# Nanobody substitutions against a Bacillaceae ASCH domain protein

The target was an ASCH domain-containing protein from Bacillaceae. Its binding site spanned helices, strands and loops, with both polar and hydrophobic surfaces.

Target sequence: MDFDKQQWPAKFDINKLVTIPEDIEKIIQGDKTAVRRNDRYADPGDKLELDGHTVIVENVYPQKLRDISDVDARQEGYNSLKEYKQGITSIHGEEVWDSDLIVWSHILHTVQKG

Starting nanobody: AVQLQASGGGFVQPGGSLRLSCAASGFTFSLYTMGWFRQAPGKEREFVSAIPFFSGRTYYADSVKGRFTISRDNSKNTVYLQMNSLRAEDTATYYCAASSDFDPIYVEGFDYWGQGTQVTVSS

Co-folded model of the target and the binder:
Amino acid sequence: MDFDKQQWPAKFDINKLVTIPEDIEKIIQGDKTAVRRNDRYADPGDKLELDGHTVIVENVYPQKLRDISDVDARQEGYNSLKEYKQGITSIHGEEVWDSDLIVWSHILHTVQKG
Amino acid sequence: AVQLQASGGGFVQPGGSLRLSCAASGFTFSLYTMGWFRQAPGKEREFVSAIPFFSGRTYYADSVKGRFTISRDNSKNTVYLQMNSLRAEDTATYYCAASSDFDPIYVEGFDYWGQGTQVTVSS
């Protein structure tokens, strides 16, 4: 599915993109480089502060939840696609994987201090 | 702007019932996990119940399981909490909350919060 960036939905508040302390820590440590939400929270180049660290949004794109790959899951700090799917299934049920649900992927880079 | 308007609180005797409602706007309601949290004076806000955006699954804190029922009506952009067999320890301000995250069962996983509605259980 190709999405025309000119017709993307309105951007939500970037300060709400990452709110879970464990995820913040993983992002800062480099163990998590992606955050997927049901809405778009940033544009490429946007910045946020996480526990005193500057984090840059490098890319934003829509993708189908059912098309999430093992690489995608590892970017979110999971050990495998299987682990990623188990977490989502435990909350939303197995049928979520048969849906056309679109998720917004935010690829993150934490600025390292020299 | 995202808005969550909780209502339905009040005074009730032990063993009584109340039904809370939370009307939502400013986001695609059917794509958000909705939750109820509560906070008694001097205590931390605690999880009460959640209903994910997909399927009919529901989640409850142990202290309310069997007494409270969460439900949602996506056509009315509203989440509900039916509270039965109320006890004095259920006295709190009840907050509805919303998350676009896939795994938001605890306070930090919810993005948006209503101002709450007071529930007081007293004889």

Every structure and effect described here came from computational prediction, not measurement. Residues are numbered sequentially along each chain, without an antibody numbering scheme. Each mutant was made from the baseline, the best nanobody up to that point.

## Mutant 1

Phe102 to Leu and Asp103 to Phe, both in CDR3, together improved the modelled interface and were carried forward. Leu102 gave up packing against target Arg36, Asn38 and Leu101, but kept Ile88, Val103 and a backbone hydrogen bond to His92. Asp103 had only grazed target Ile91, whereas Phe103 lay against Tyr78, Tyr84, Gly87, Ile88 and Ile91. This largely hydrophobic patch probably suited a ring better than a carboxylate, although neither substitution was tested alone.

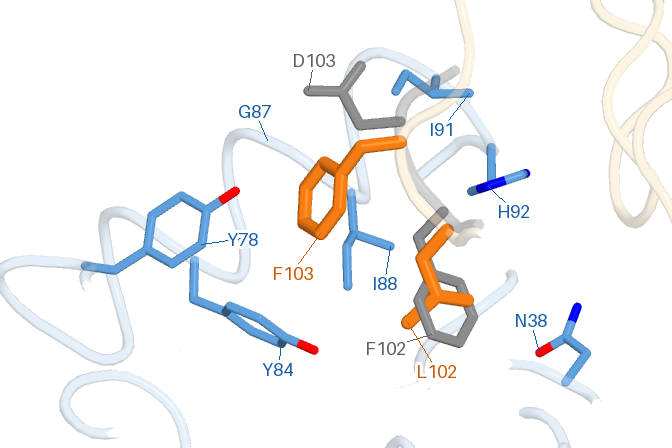
Phe102 to Leu and Asp103 to Phe (old side chains gray, new orange), with target residues including Tyr78, Tyr84, Ile88 and His92 in blue. Throughout, dashed lines are the polar contacts of just the one model drawn; the text follows the consensus of the predictions, so the two can differ.

## Mutant 2

With Gly26 to Ser in CDR1, the modelled interface deteriorated. Glycine had brushed target Phe12, and serine made no consistent contact. So small a change did not explain the result, though the loop may have needed glycine's backbone freedom.

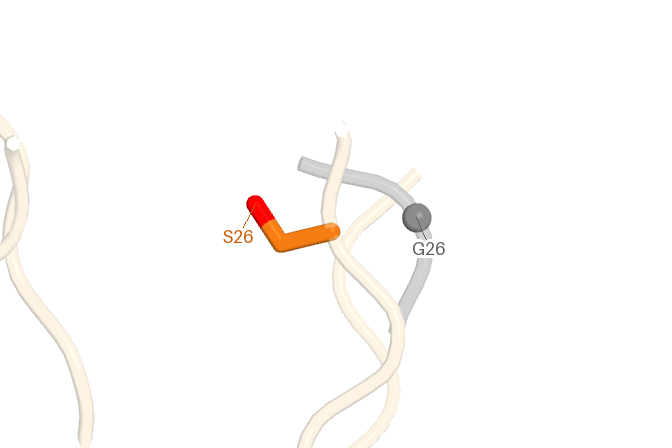
Gly26 to Ser, with no target residue near enough to draw.

## Mutant 3

Phe53 to Thr in CDR2, paired with Asp111 to Ser in CDR3, made the modelled interface deteriorate sharply. Phe53 had rested against target Asn38, His92 and Leu101, while threonine scarcely reached His92. Ser111 hydrogen-bonded to target Lys16 but lacked aspartate's salt bridge to Arg37 and hydrogen bond to Tyr41. Binder Ser100 also lost its bond to that arginine. The missing ring, the missing charge or both could have been responsible.

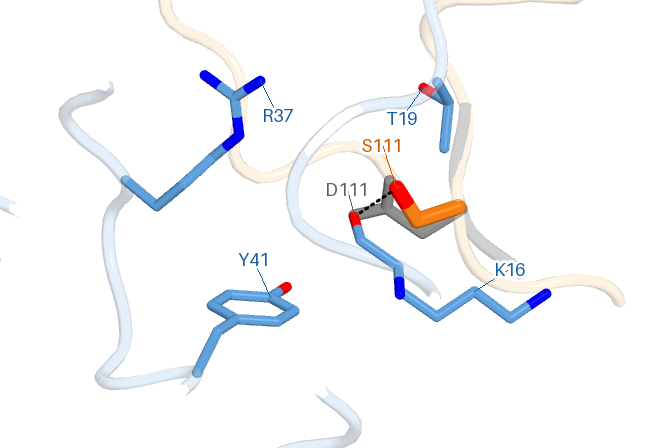
Asp111 to Ser beside target Lys16, Thr19, Arg37 and Tyr41.

## Mutant 4

The modelled interface deteriorated greatly with Leu102 to Ser and Tyr112 to Leu in CDR3. Ser102 exchanged packing against target Ile88 and Val103 for a hydrogen bond to Asn38, plausibly a poor trade in nonpolar surroundings. Leu112 kept tyrosine's contact with target Phe12 but lost Lys16, so either substitution may have contributed.

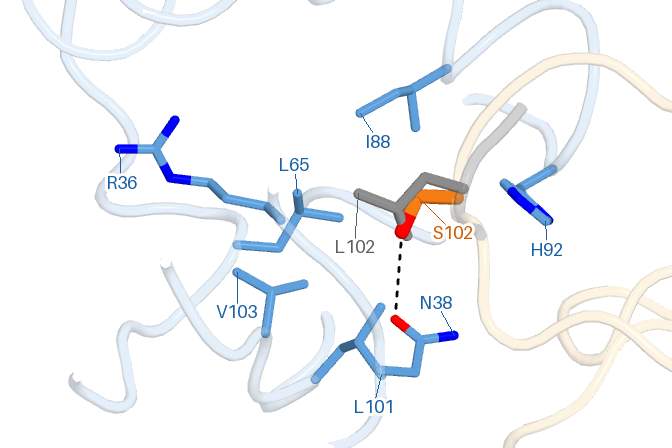
Leu102 to Ser among target residues including Asn38, Ile88, His92 and Val103.

## Mutant 5

Phe53 to Tyr in CDR2 caused the modelled interface to deteriorate. Tyrosine stayed against target His92 and hydrogen-bonded to Asn38, but phenylalanine's packing with Asn38 and Leu101 disappeared. The new bond apparently did not repay the cost of accommodating a hydroxyl.

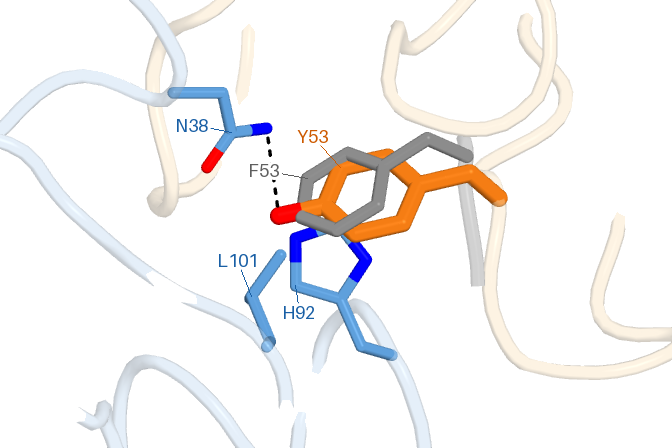
Phe53 to Tyr with target Asn38, His92 and Leu101.

## Mutant 6

Pro52 to Thr in CDR2 improved the modelled interface and entered the baseline. Proline had touched target Ile91 and His92, and threonine retained only His92. No new contact accounted for the gain. Removing proline's backbone constraint may have let the loop settle more favorably.

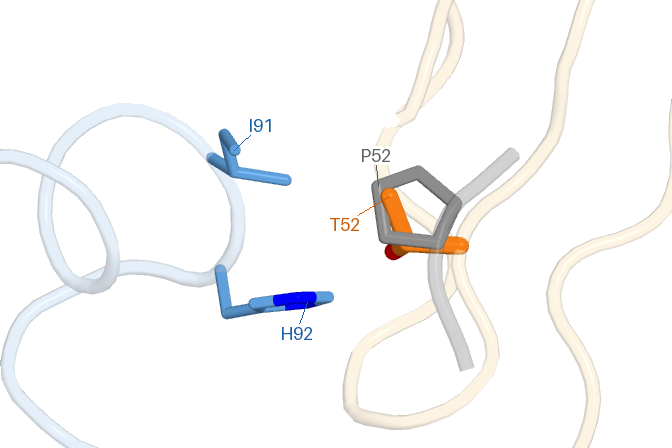
Pro52 to Thr next to target Ile91 and His92.

## Mutant 7

After Arg57 to Leu in CDR2, the modelled interface deteriorated. Both side chains leaned on target His92, and binder Thr52 and Tyr59 even gained packing with target Ile91. The contacts therefore left the decline unexplained.

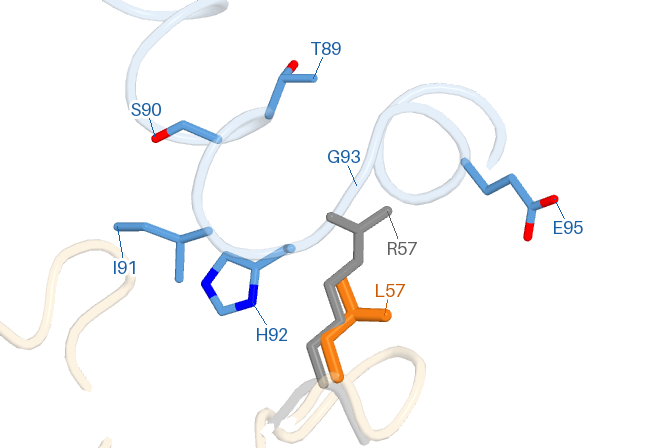
Arg57 to Leu near target Ser90, Ile91, His92 and Gly93.

## Mutant 8

Thr52 to Leu led to a deterioration of the modelled interface. Leucine added target Ile91 to the existing His92 contact, but binder Ser55 and Tyr59 lost hydrogen bonds to the target backbone at His92 and Ser90, respectively. The larger side chain may have pushed its CDR2 neighbors out of position.

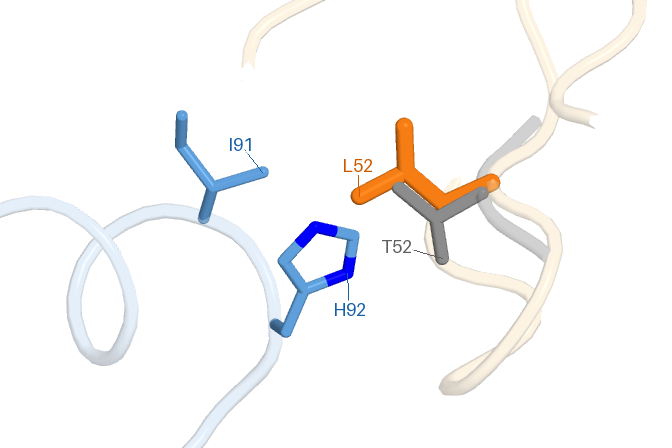
Thr52 to Leu alongside target Ile91 and His92.

## Mutant 9

This mutant combined Thr52 to Val, Arg57 to Lys, Phe103 to Asp and Gly109 to Ala, and the modelled interface deteriorated. In CDR2, Val52 gained contact with target Ile91, while Lys57 traded packing against target His92 for a hydrogen bond to the Ser90 backbone. In CDR3, Ala109 settled against target Ile20, but Asp103 only skimmed the hydrophobic patch that phenylalanine had covered. Uncovering that patch was a plausible cause, though it was not isolated.

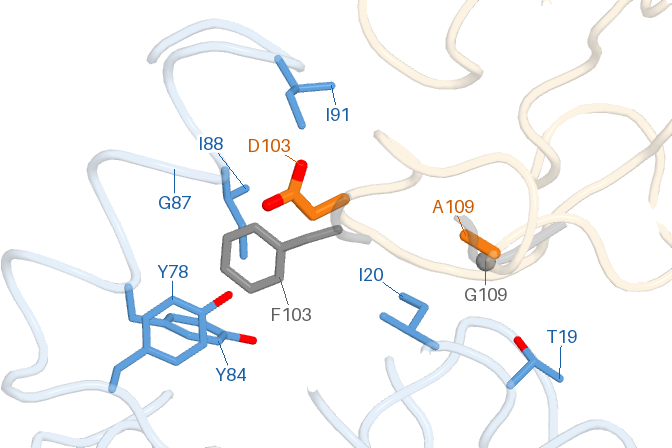
Phe103 to Asp and Gly109 to Ala, with target residues including Ile20, Tyr78, Tyr84 and Ile91.

## Mutant 10

The modelled interface deteriorated with Phe54 to His in CDR2. Histidine met the same target residues as phenylalanine, namely Glu95, Val96 and Ser99, and binder Ser55 gained a hydrogen bond to target Glu95. These contacts offered no clear reason for the loss.

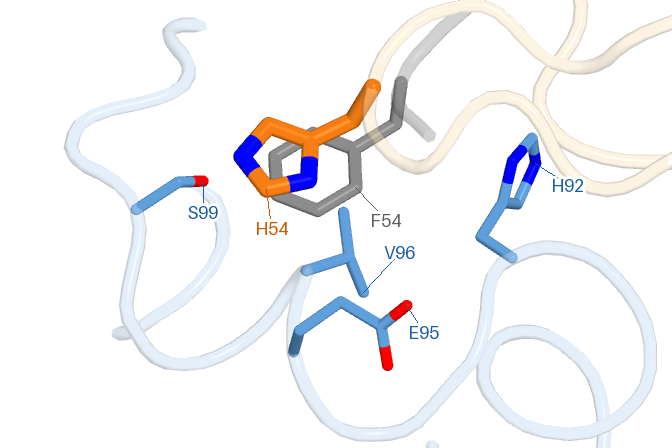
Phe54 to His beside target His92, Glu95, Val96 and Ser99.

## Mutant 11

Phe103 to Leu left the modelled interface about the same, and the baseline kept phenylalanine. Leucine still covered target Tyr78, Gly87 and Ile88, though no longer Tyr84 or Ile91. This suggested that a nonpolar side chain could serve the patch without being aromatic.

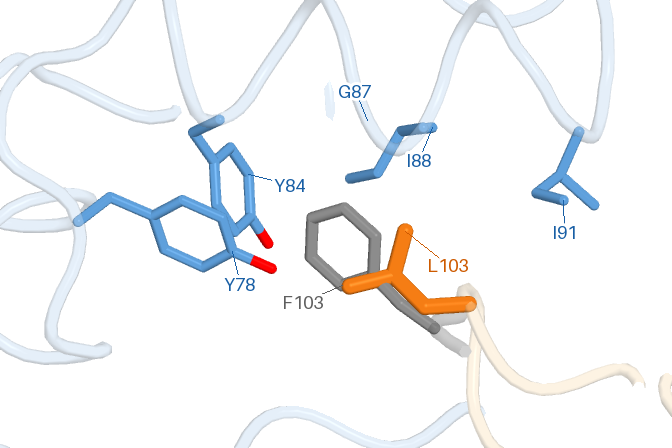
Phe103 to Leu with target Tyr78, Tyr84, Gly87, Ile88 and Ile91.

## Mutant 12

With Ser100 to Asp in CDR3, the modelled interface improved, giving a new baseline. Serine had hydrogen-bonded to target Arg37 and Tyr41 and paired backbone to backbone with Asn38. Aspartate preserved the latter two bonds, formed a salt bridge with target Arg37 and added hydrogen bonds to the backbone of Asn38 and Asp39. A carboxylate can accept bonds from both arginine and backbone amides, which probably outweighed the nearby negative charge of target Asp39.

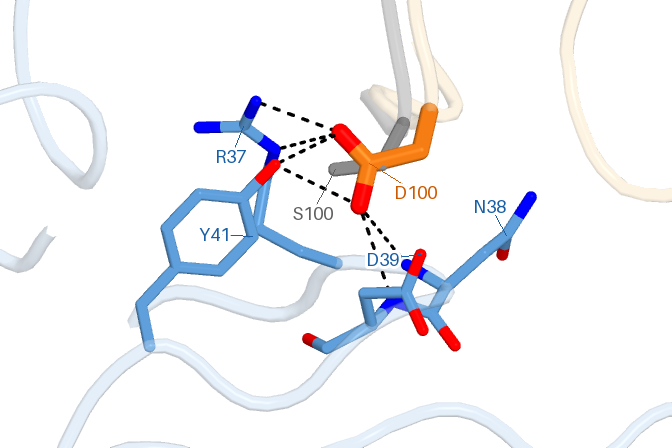
Ser100 to Asp among target Arg37, Asn38, Asp39 and Tyr41.

## Mutant 13

Thr33 to Asp in CDR1, together with Asp101 to Asn, Pro104 to Ser and Ile105 to Leu in CDR3, improved the modelled interface. All four joined the baseline. Positions 33 and 104 made only glancing contacts before and after, and Asn101 loosened aspartate's contact with target Arg37. Leu105 packed against target Ile91, which isoleucine had hardly reached, and binder Leu102 gained packing with target Leu65 and His92. CDR3 may have seated more snugly, but no single substitution could be credited.

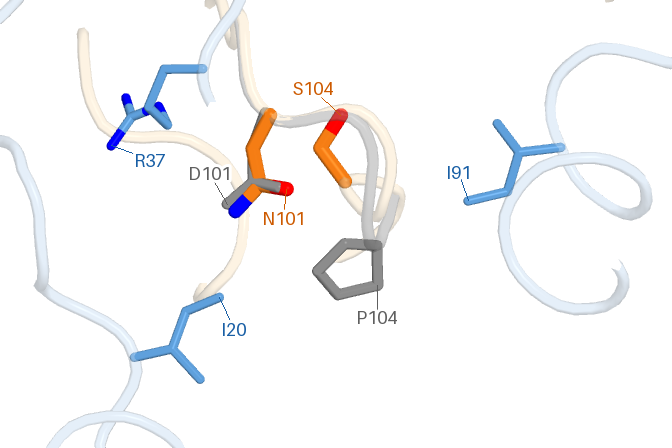
Asp101 to Asn and Pro104 to Ser near target Ile20, Arg37 and Ile91.

## Mutant 14

Asp100 to Trp brought a large deterioration in the modelled interface. Tryptophan lay against target Arg37 and Asn38 and made a backbone hydrogen bond to Arg37, but the salt bridge and the bonds to Asn38, Asp39 and Tyr41 were gone. A bulky, uncharged ring seemed ill suited to this polar region.

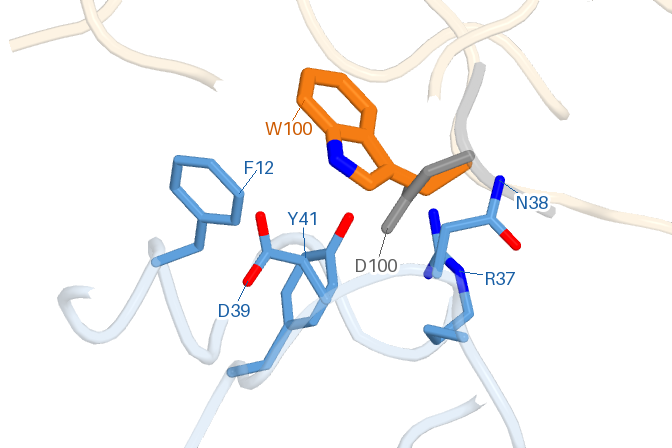
Asp100 to Trp with target Phe12, Arg37, Asn38, Asp39 and Tyr41.

## Mutant 15

When Phe27 to Asn in CDR1 accompanied Asp100 to Ala, Phe103 to Ile and Asp111 to Trp in CDR3, the modelled interface deteriorated severely. Asn27 still touched target Phe12, and Ile103 kept phenylalanine's partners. Ala100 made only faint contacts, while Trp111 replaced polar bonds with packing against target Phe12, Lys16 and Tyr41. Both salt bridges to target Arg37 thus vanished, a likely contributor that could not be separated from the other changes.

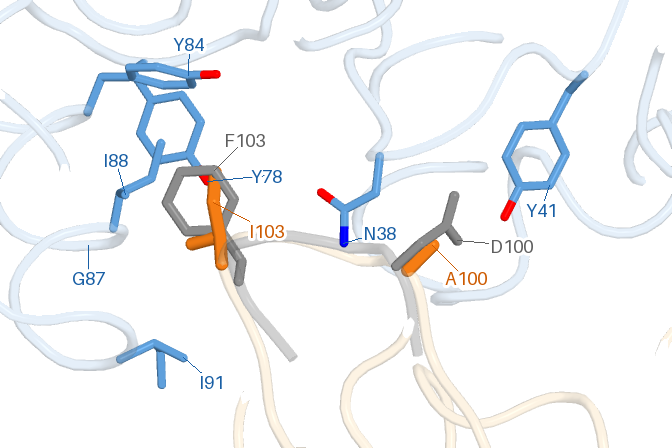
Phe103 to Ile and Asp100 to Ala, with target residues including Asn38, Tyr41, Tyr78 and Ile88.

## Mutant 16

Phe54 to Thr made little difference to the modelled interface and was not retained. Threonine left target Glu95, Val96 and Ser99 to pack against and hydrogen-bond with His92, while binder Ser55 bonded to target Glu95. The new interactions may have offset the lost packing.

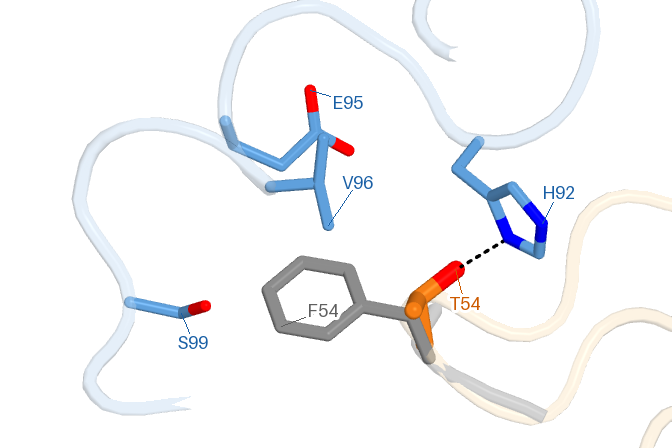
Phe54 to Thr near target His92, Glu95, Val96 and Ser99.

## Mutant 17

Following Asn101 to Trp in CDR3, the modelled interface deteriorated markedly. Asparagine had made only light contacts, whereas tryptophan reached target Arg37, Asn38, Leu65, Ile88, His92 and Leu101. However, binder Phe53 lost target His92, binder Leu102 lost target Leu65, and binder Asp100 no longer paired backbone to backbone with target Asn38. The ring appeared to gain its contacts by displacing its neighbors.

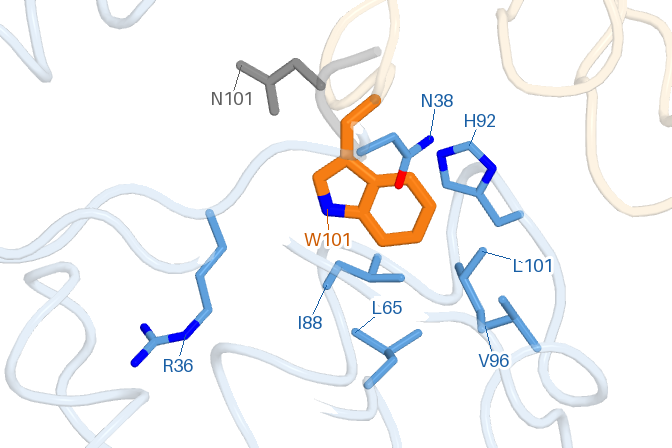
Asn101 to Trp among target residues including Asn38, Leu65, Ile88 and His92.

## Mutant 18

Tyr32 to Trp in CDR1 and Arg57 to Asn in CDR2 together made the modelled interface deteriorate. Trp32 kept tyrosine's hydrogen bond and packing with target Asp39 and added Phe12. Arg57 had stretched along target Ile91, His92 and Gly93, while the shorter asparagine only bonded to the Ile91 backbone. Lost reach may have mattered, but so might the larger ring.

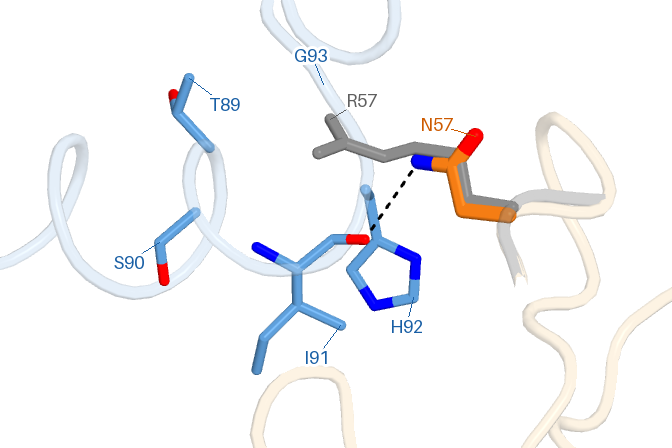
Arg57 to Asn beside target Thr89 through Gly93.

## Mutant 19

With Leu102 to Ile, the modelled interface was essentially unchanged, so leucine stayed. Isoleucine lost target Leu101 but preserved packing with Leu65, Ile88 and His92, along with the backbone hydrogen bond to His92. The site seemed to accept either branching pattern.

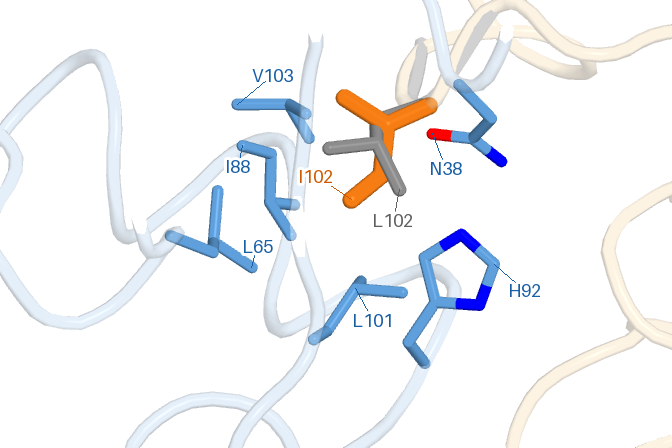
Leu102 to Ile with target residues including Leu65, Ile88, His92 and Leu101.

## The resulting design

The best design was mutant 13, whose modelled interface was confidently predicted and greatly improved over the start. It carried Thr33 to Asp, Pro52 to Thr, Ser100 to Asp, Asp101 to Asn, Phe102 to Leu, Asp103 to Phe, Pro104 to Ser and Ile105 to Leu.

Final nanobody: AVQLQASGGGFVQPGGSLRLSCAASGFTFSLYDMGWFRQAPGKEREFVSAITFFSGRTYYADSVKGRFTISRDNSKNTVYLQMNSLRAEDTATYYCAASDNLFSLYVEGFDYWGQGTQVTVSS

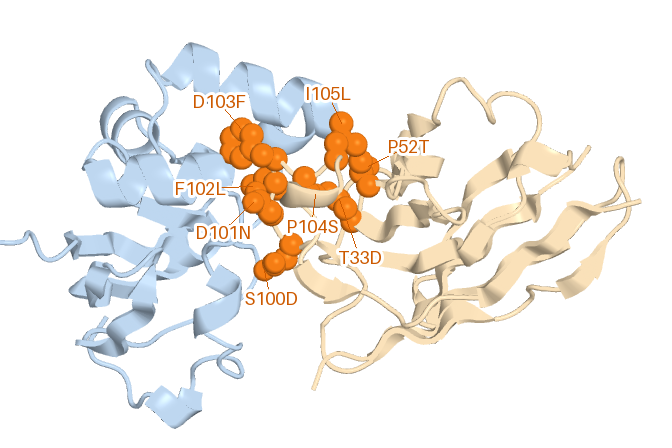
The final complex, with the target pale blue, the binder pale orange and side chains that differ from the start as orange spheres.

## What the predictions favored

The predictions favored a CDR3 that matched two kinds of target surface. On the polar side, binder Asp100 and Asp111 both formed salt bridges with target Arg37, and Asp100 also hydrogen-bonded to target Asn38, Asp39 and Tyr41. On the hydrophobic side, Leu or Ile at binder position 102 fitted against target Leu65, Ile88 and His92, while Phe or Leu at 103 covered target Tyr78, Gly87 and Ile88. Binder Leu105 added contact with target Ile91.

Around target His92, the preferred CDR2 had a compact Thr52, a nonpolar aromatic Phe53 and a long Arg57. Position 54 accepted Phe or Thr but fared worse with His. In CDR1, Gly26 was preferred to Ser.

The predictions argued against tryptophan at binder position 100 or 101, leucine at 52 or 57, and tyrosine at 53. Combined substitutions also cautioned, less directly, against removing the charge at 111 or making 102 or 103 polar. Extra contacts were a poor guide when they came at the expense of a neighbor's hydrogen bonds or packing.